The target is an HTH cro/C1-type domain-containing protein from Nocardiaceae.

Target sequence: MANLELDRDGLERLRRFAHITTDGQLAERIGVDPATVSRILSGKCAPGTKFIAGLLSEFGTDRFDDVFVVTDDRVIVPGNGG

Starting binder: DDEEALRVLAEQLQALIDVSERNIRRARRQIRRARGRGRALQRALRRRLRRLRRNYRRFVRRHRAVVAALQ

Backbone model:
């Protein structure tokens, strides 16, 4: 089963680099509700599509591997990707 | 539910594709604006554009595979 999971250490490094010191600042930068950001960062819920898209829209999709991990690669089938 | 998980993943990948297209357009504008501002800056911006395009192709390929798995 394939999932996008947050790399918490990677996000912390990005936040330090970008000088984002509070969850509220992160929420404002990426356009996601602060309570939702807090729940995601505390592990109470998984990052949803809005969080994923907002984060990468702000920082660039070239940072995808820095802040996310794809679990369970069984969905990726060689030769089916055409 | 595996089918539900694949549908969520397809939605996430579509959003990543849309973001990638916007990021690529912005990166191309940055290259144009950096015209005449030094070869090192131009090279760095072009390297970033290549990384953006590589991830875009990854998202498109995986989205296609996920959609195929739902059929």
């Amino acid at each position: 089963m394939a999932n996008l999971e947050l790399d918490r250490d990677g996000l912390e490094r990005l936040r330090r680099f970008a000088h984002i010191t509070t969850d509220g600042q992160l929420a404002e930068r990426i356009g996601v509700d602060p309570a939702t950001v807090s729940r995601i960062l505390s592990g109470k819920c998984a990052p949803g599509t809005k969080f994923i898209a907002g984060l990468l829209s702000e920082f660039g999709t070239d940072r995808f591997d820095d802040v996310f991990v794809v679990t369970d690669d069984r969905v990726i089938v060689p030769g089916n990707g055409g | 539910d595996d089918e539900e998980a694949l549908r969520v993943l397809a939605e996430q990948l579509q959003a990543l594709i849309d973001v990638s297209e916007r990021n690529i357009r912005r990166a191309r504008r940055q290259i144009r604006r950096a015209r005449g501002r030094g070869r090192a800056l131009q090279r760095a911006l072009r390297r970033r554009l290549r990384r953006l395009r590589r991830n875009y192709r990854r998202f498109v390929r995986r989205h296609r595979a996920v959609v195929a798995a739902l059929q």

All structures and binding changes here are a computer model's predictions, not measurements.

## Design 1

With the starting binder as the current lead, do its mutations D2→N, L6→M and V19→A make binding tighter, looser or the same?

Result: Much looser, by prediction, with no reliable placement on the target. In the lead, V19 on the binder's first helix nestles against target A53, L56, S57 and T61, while binder L6 meets target V75 and binder D2 grazes target M1. Alanine may leave a gap at 19, though the mutations cannot be judged separately.

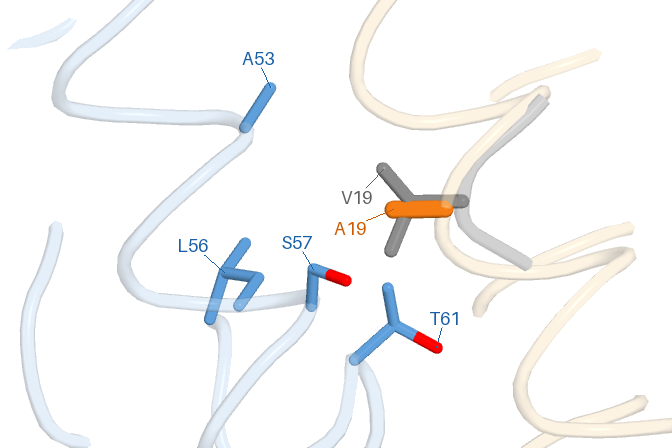
V19→A on the lead's pose near target A53, L56, S57 and T61, with the old side chain gray, the new one orange and target residues blue. These views use one predicted model apiece and draw its polar contacts as dashes; some don't hold up in repeat predictions, and the text doesn't count them.

## Design 2

After D2→E, L6→H and R48→P, does the binder attach better?

Result: No, it is predicted to attach far less well, and no convincing complex emerges. R48, on the binder's second helix, forms a salt bridge with target D62 in the lead. Proline removes that charge and tends to break helices, a plausible cause, although the more polar histidine at 6 could also contribute.

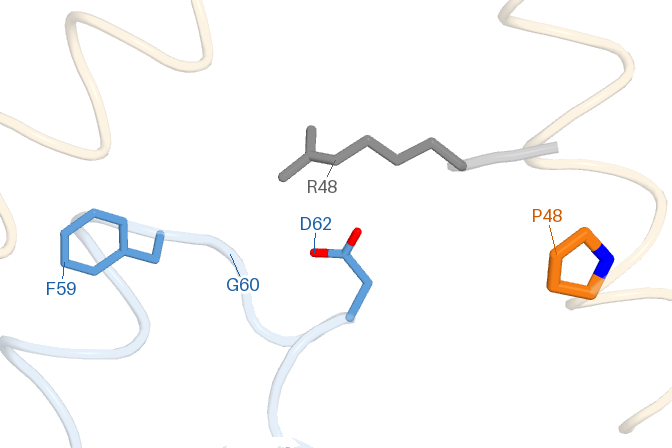
R48→P on the lead's pose, near target G60 and D62.

## Design 3

Do Q12→N, R26→F and R58→Y weaken or strengthen the binder's grip?

Result: They weaken the predicted grip greatly. The binder shifts, and position 12 leaves target L4, T49 and I52 to hydrogen-bond with target S57 and the A53 backbone. Binder Y58 trades a salt bridge to target D65 for contact with target A2, L4 and V70, while binder F26 finds no lasting partner. The new contacts apparently fail to repay the old, including binder L16's contact with target I52.

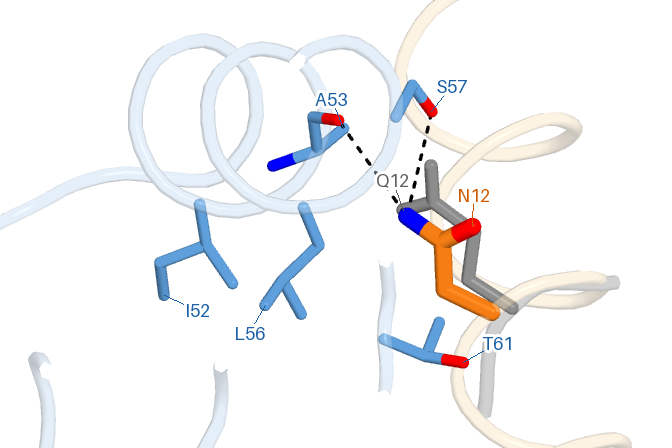
Q12→N near target I52, A53, L56, S57 and T61, with the old binder laid onto the new pose.

## Design 4

What does L16→E do to complex formation?

Result: Complex formation is predicted to be strongly disfavoured, leaving the binder's position uncertain. In the lead, L16 rests against target I52 and F64. Glutamate would have to give up surrounding water to bury its charge in this greasy patch, which probably explains the loss.

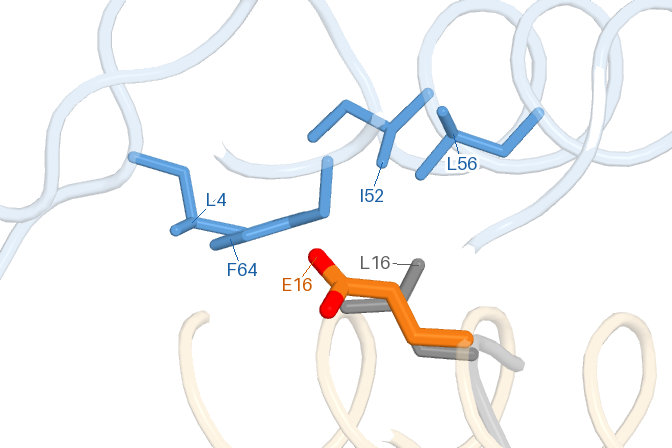
L16→E on the lead's pose, near target L4, I52, L56 and F64.

## Design 5

Does the variant with D2→N, E11→Y and A68→E gain or lose affinity?

Result: It loses a great deal of predicted affinity and has no dependable binding mode. In the lead, binder D2 and E11 only brush target M1 and T49 respectively, and binder A68 makes no regular contact. Such marginal contacts do not explain the drop.

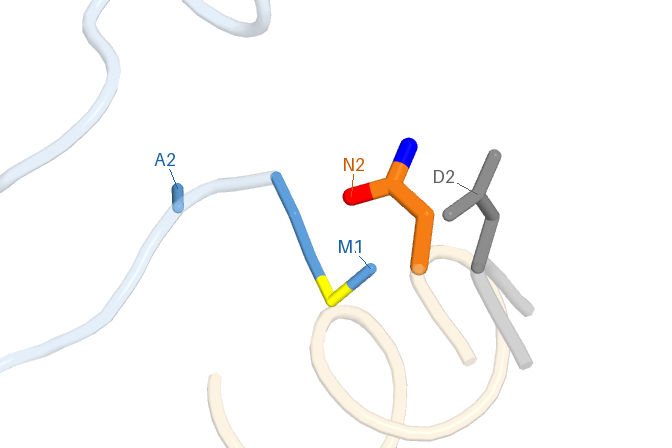
D2→N on the lead's pose, near target M1 and A2.

## Design 6

Is binding impaired by R51→T?

Result: Yes, severely in the prediction, which cannot settle on a bound arrangement. The lead's R51 reaches from the second helix to form a salt bridge with target D62. Threonine is short, uncharged and less comfortable in a helix, so both the ion pair and local structure may suffer.

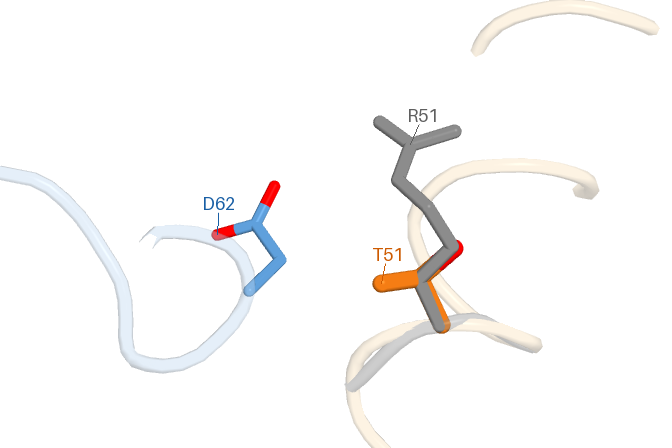
R51→T on the lead's pose, near target D62.

## Design 7

What is the verdict on F59→W: tighter, looser or the same?

Result: Predicted binding is far looser, with no trustworthy docking. Binder F59 lies against target T61 and F64 in the lead. Tryptophan is also aromatic, but its larger ring system may not fit the space.

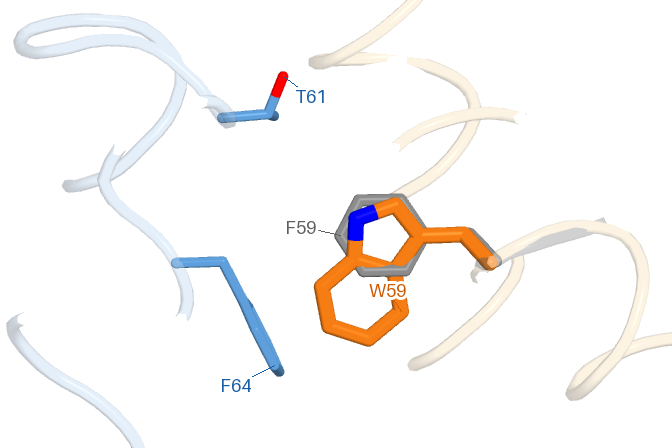
F59→W on the lead's pose, near target T61 and F64.

## Design 8

Does the binder attach better after V19→N?

Result: No, the model has it attaching much less well and cannot place it firmly. Asparagine is close to valine in size but brings a polar amide toward target A53 and L56. This isolated mutation suggests that binder position 19 needs a nonpolar surface.

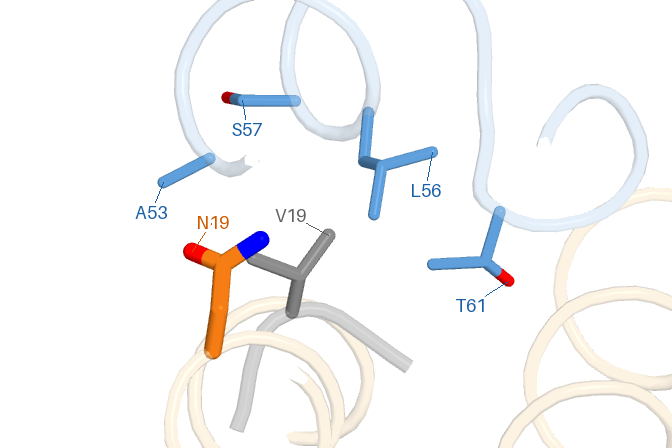
V19→N near target A53, L56, S57 and T61.

## Design 9

Do A15→W and R22→L strengthen or weaken the grip?

Result: They weaken it sharply in the model, and no clear complex forms. The lead's A15 sits just within reach of target T49 and A53, and its R22 skims target S57. Tryptophan may crowd a gap suited to alanine, but losing the polar arginine could matter too.

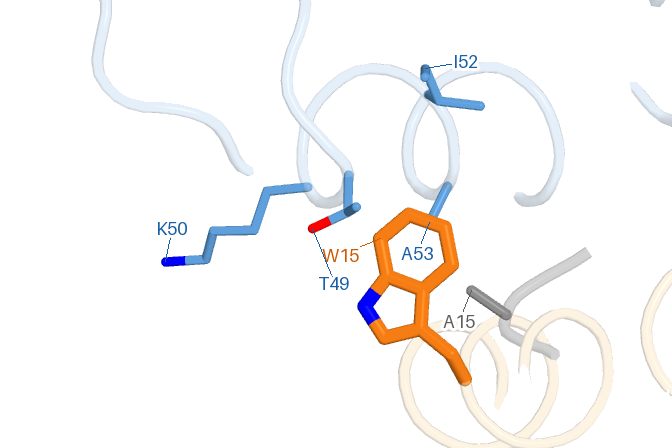
A15→W near target T49, K50, I52 and A53.

## Design 10

How do Q12→E, V19→W and R22→L affect complex formation?

Result: It is predicted to be heavily disfavoured, with no credible bound position. Binder position 12 acquires a charge where glutamine lay against target L4, T49 and I52, and tryptophan demands far more room than valine beside target L56 and T61. Either could be costly, as could the leucine shared with design 9.

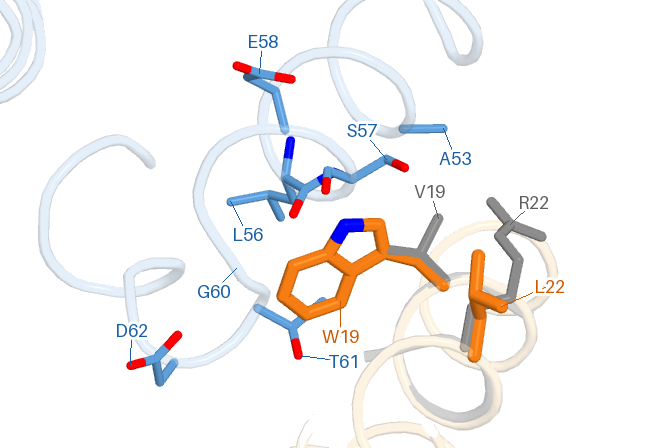
V19→W and R22→L on the lead's pose, near target A53, L56, S57 and T61.

## Design 11

Is affinity gained or lost with R48→E, N55→A and R58→G?

Result: Much of the predicted affinity is lost, along with any well-defined pose. These mutations remove the side chains linking binder R48 to target D62, binder N55 to the target T61 backbone, and binder R58 to target D65. Glutamate may also repel target D62, and glycine may loosen the helix; their shares are unknown.

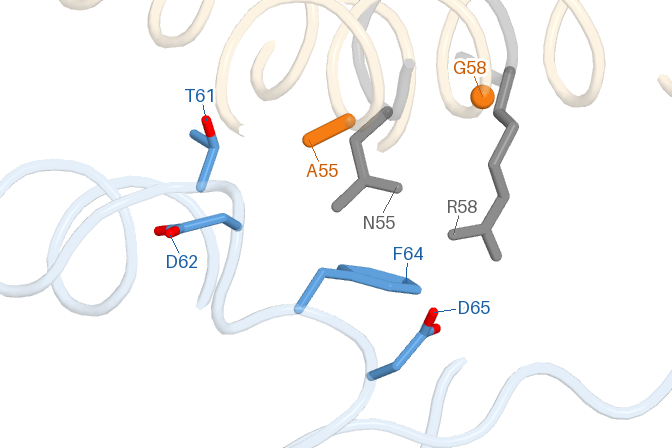
N55→A and R58→G near target T61, D62, F64 and D65.

## Design 12

Do S20→G, N23→D and R62→I impair binding?

Result: Yes, predicted binding is badly impaired. Binder D23 retains asparagine's hydrogen bonding to target T61, and binder G20 still grazes that residue. However, binder I62 loses arginine's contact with target I76, and binder V19 slips off target A53 and L56, although binder L16 picks up the latter. Lost packing or a helix softened by glycine could be responsible.

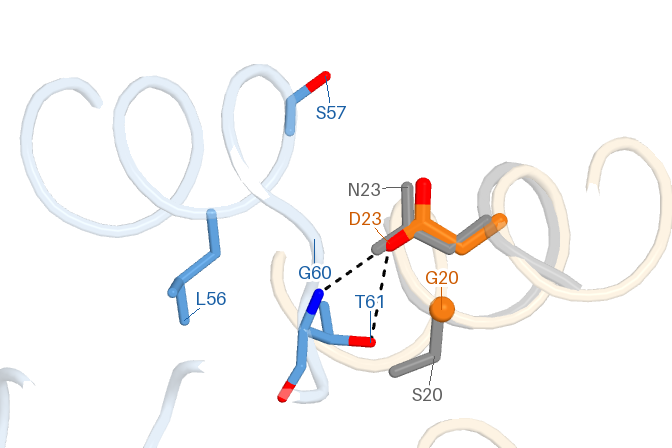
N23→D and S20→G near target L56, S57, G60 and T61.

## Design 13

With D2→Y, L9→F and N23→G, is binding tighter, looser or unchanged?

Result: Far looser, the model predicts. The rings add contact, binder Y2 with target M1 and binder F9 with target A2, L4 and V70. Binder G23, however, gives up the hydrogen bonding to target T61. That loss may outweigh the added packing, though it is not tested alone.

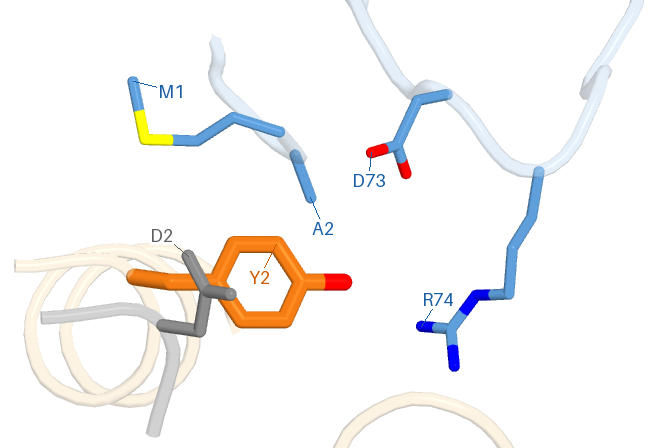
D2→Y near target M1, A2, D73 and R74.

## Design 14

Does the binder attach better with D2→R, A5→R and R7→E?

Result: Yes, it is predicted to attach better, and this design becomes the current lead. Binder R2 lies against target M1, which aspartate only brushed. Binder R5 keeps alanine's contact with that methionine and adds a salt bridge to target D73, while binder position 7 stays out of the interface. Arginine's long chain and charged tip seem to suit this edge, but the credit belongs to the set.

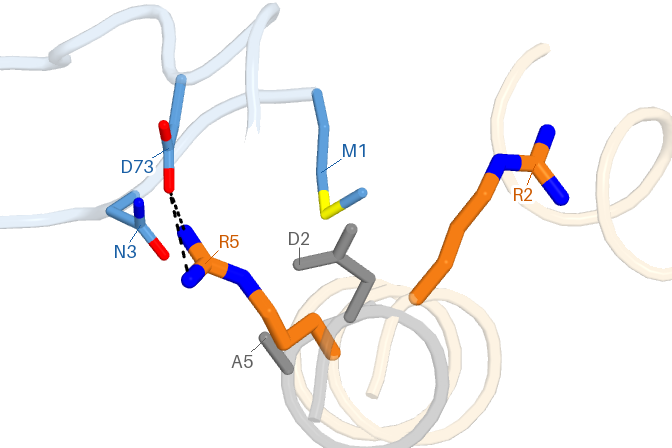
A5→R and D2→R near target M1, N3 and D73.

## Design 15

Do L9→S, S20→Q and R48→Q weaken or strengthen the grip?

Result: They weaken the predicted grip drastically, and the docking becomes unreliable. In the current lead, L9 touches target A2, S20 hydrogen-bonds to target T61, and R48 pairs with target D62. Lost nonpolar contact at 9, crowding at 20 and lost charge at 48 are all plausible causes.

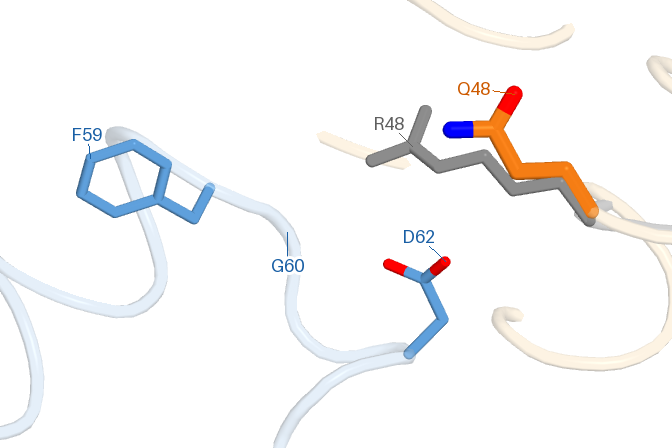
R48→Q on the lead's pose, near target G60 and D62.

## Design 16

What effect does D18→E have on complex formation?

Result: It is predicted to leave complex formation essentially unaffected, so the lead stays. Neither residue at binder position 18 makes lasting contact with the target, and the charge is conserved, which probably explains the indifference.

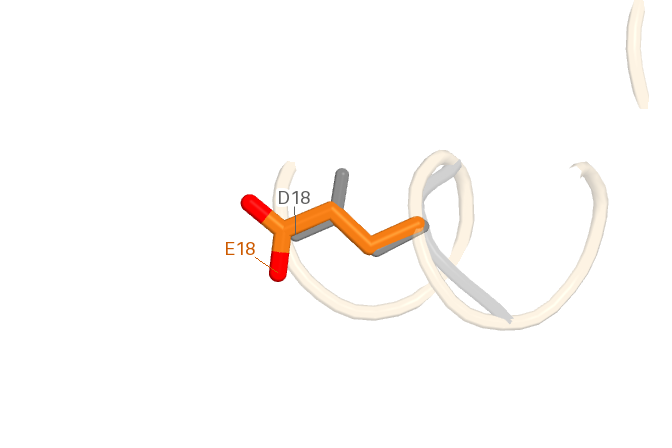
D18→E, with no target residue close enough to be drawn.

## Design 17

Does the L13→F variant gain or lose affinity?

Result: It gains predicted affinity and becomes the current lead. Leucine at this position on the binder's first helix has no consistent partner, whereas phenylalanine reaches target L4, on a strand. As this is the only mutation, the gain is attributable to it, probably because the ring covers more nonpolar surface.

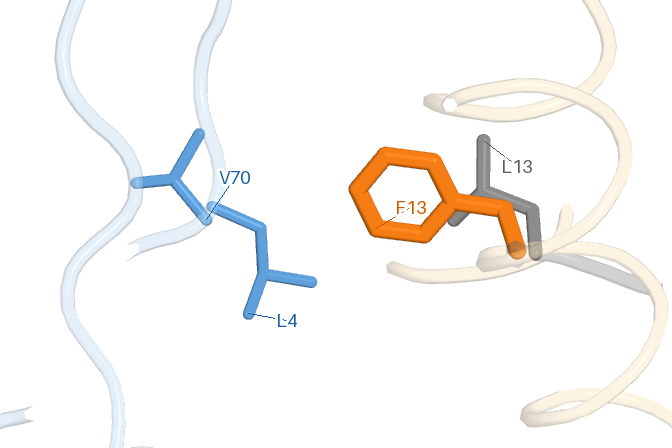
L13→F near target L4 and V70.

## Design 18

Is binding impaired by R48→Y, R51→K and N55→Y?

Result: Yes, it is impaired in the prediction. Binder Y48 and K51 still touch target D62, but neither forms a salt bridge. Binder Y55 spreads over target T61, D62, F64 and D65 and hydrogen-bonds to D65, yet binder positions 55 and 23 both lose their bonds to the target T61 backbone. Broader contact seems a poor exchange for these specific polar links.

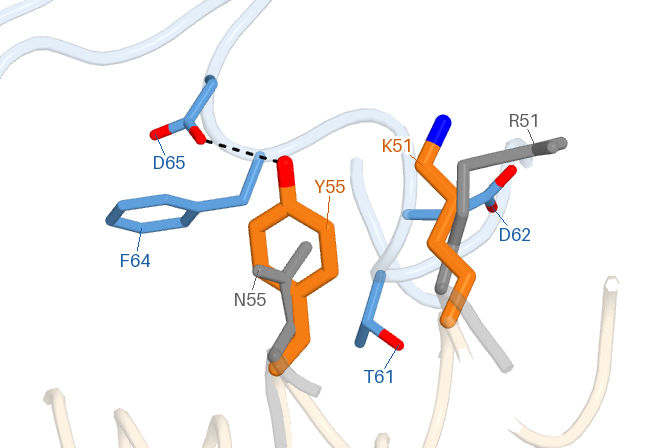
N55→Y and R51→K near target T61, D62, F64 and D65.

## Design 19

Do S20→A and N23→D make binding tighter, looser or the same?

Result: Tighter, by prediction, and both mutations enter the current lead. Binder A20 sits snugly against target T61, and binder D23 preserves the hydrogen bonding to that threonine and its backbone. Binder L9 gains contact with target N3, while binder L52 leaves target T61. N23→D also appears in design 12, so its company evidently matters; alanine may help by packing closely and favouring a helix.

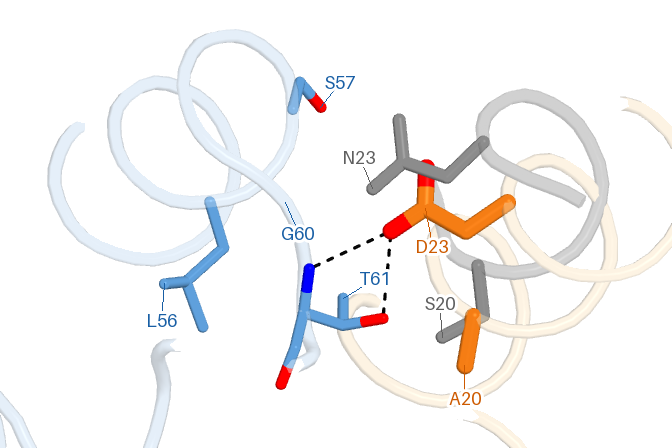
N23→D and S20→A near target L56, S57, G60 and T61.

## What this target wants

Design 19 is the best overall, carrying D2→R, A5→R, R7→E, L13→F, S20→A and N23→D. It is predicted to bind far better than the starting binder, with a confidently modelled interface.

Final binder: DREERLEVLAEQFQALIDVAERDIRRARRQIRRARGRGRALQRALRRRLRRLRRNYRRFVRRHRAVVAALQ

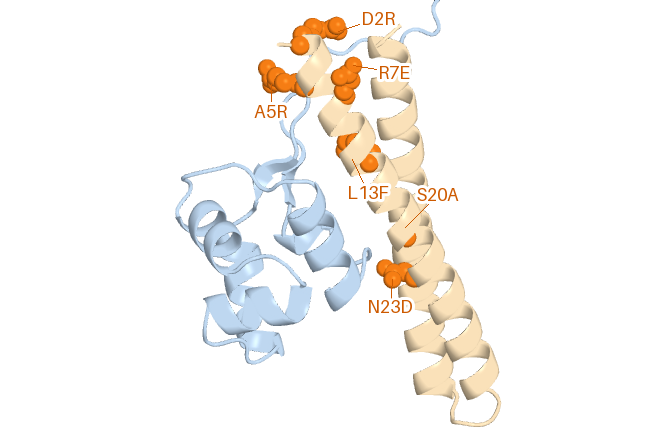
The final complex, with the target pale blue, the binder pale orange and side chains that differ from the start as orange spheres.

The predictions favour a closely fitted nonpolar centre: binder L16 against target I52, L56 and F64, binder V19 and A20 beside target T61, and binder F59 against target T61 and F64. Binder F13 extends this patch to target L4, which binder Q12 also touches.

Around that centre, they favour polar partners. Binder D23 and N55 hydrogen-bond to the target T61 backbone, binder R48 and R51 pair with target D62, and binder R58 pairs with target D65. Arginines at binder positions 2 and 5, introduced alongside E7, lie against target M1, although R5 ends up bonding to target N3 rather than D73.

The clearest things to avoid, each predicted from a single mutation, are a negative charge at binder position 16, a polar amide at 19, a short neutral side chain at 51 and a larger ring at 59. Combined mutations suggest, less firmly, avoiding glycine or proline within the helices and keeping the arginines that face the target's aspartates.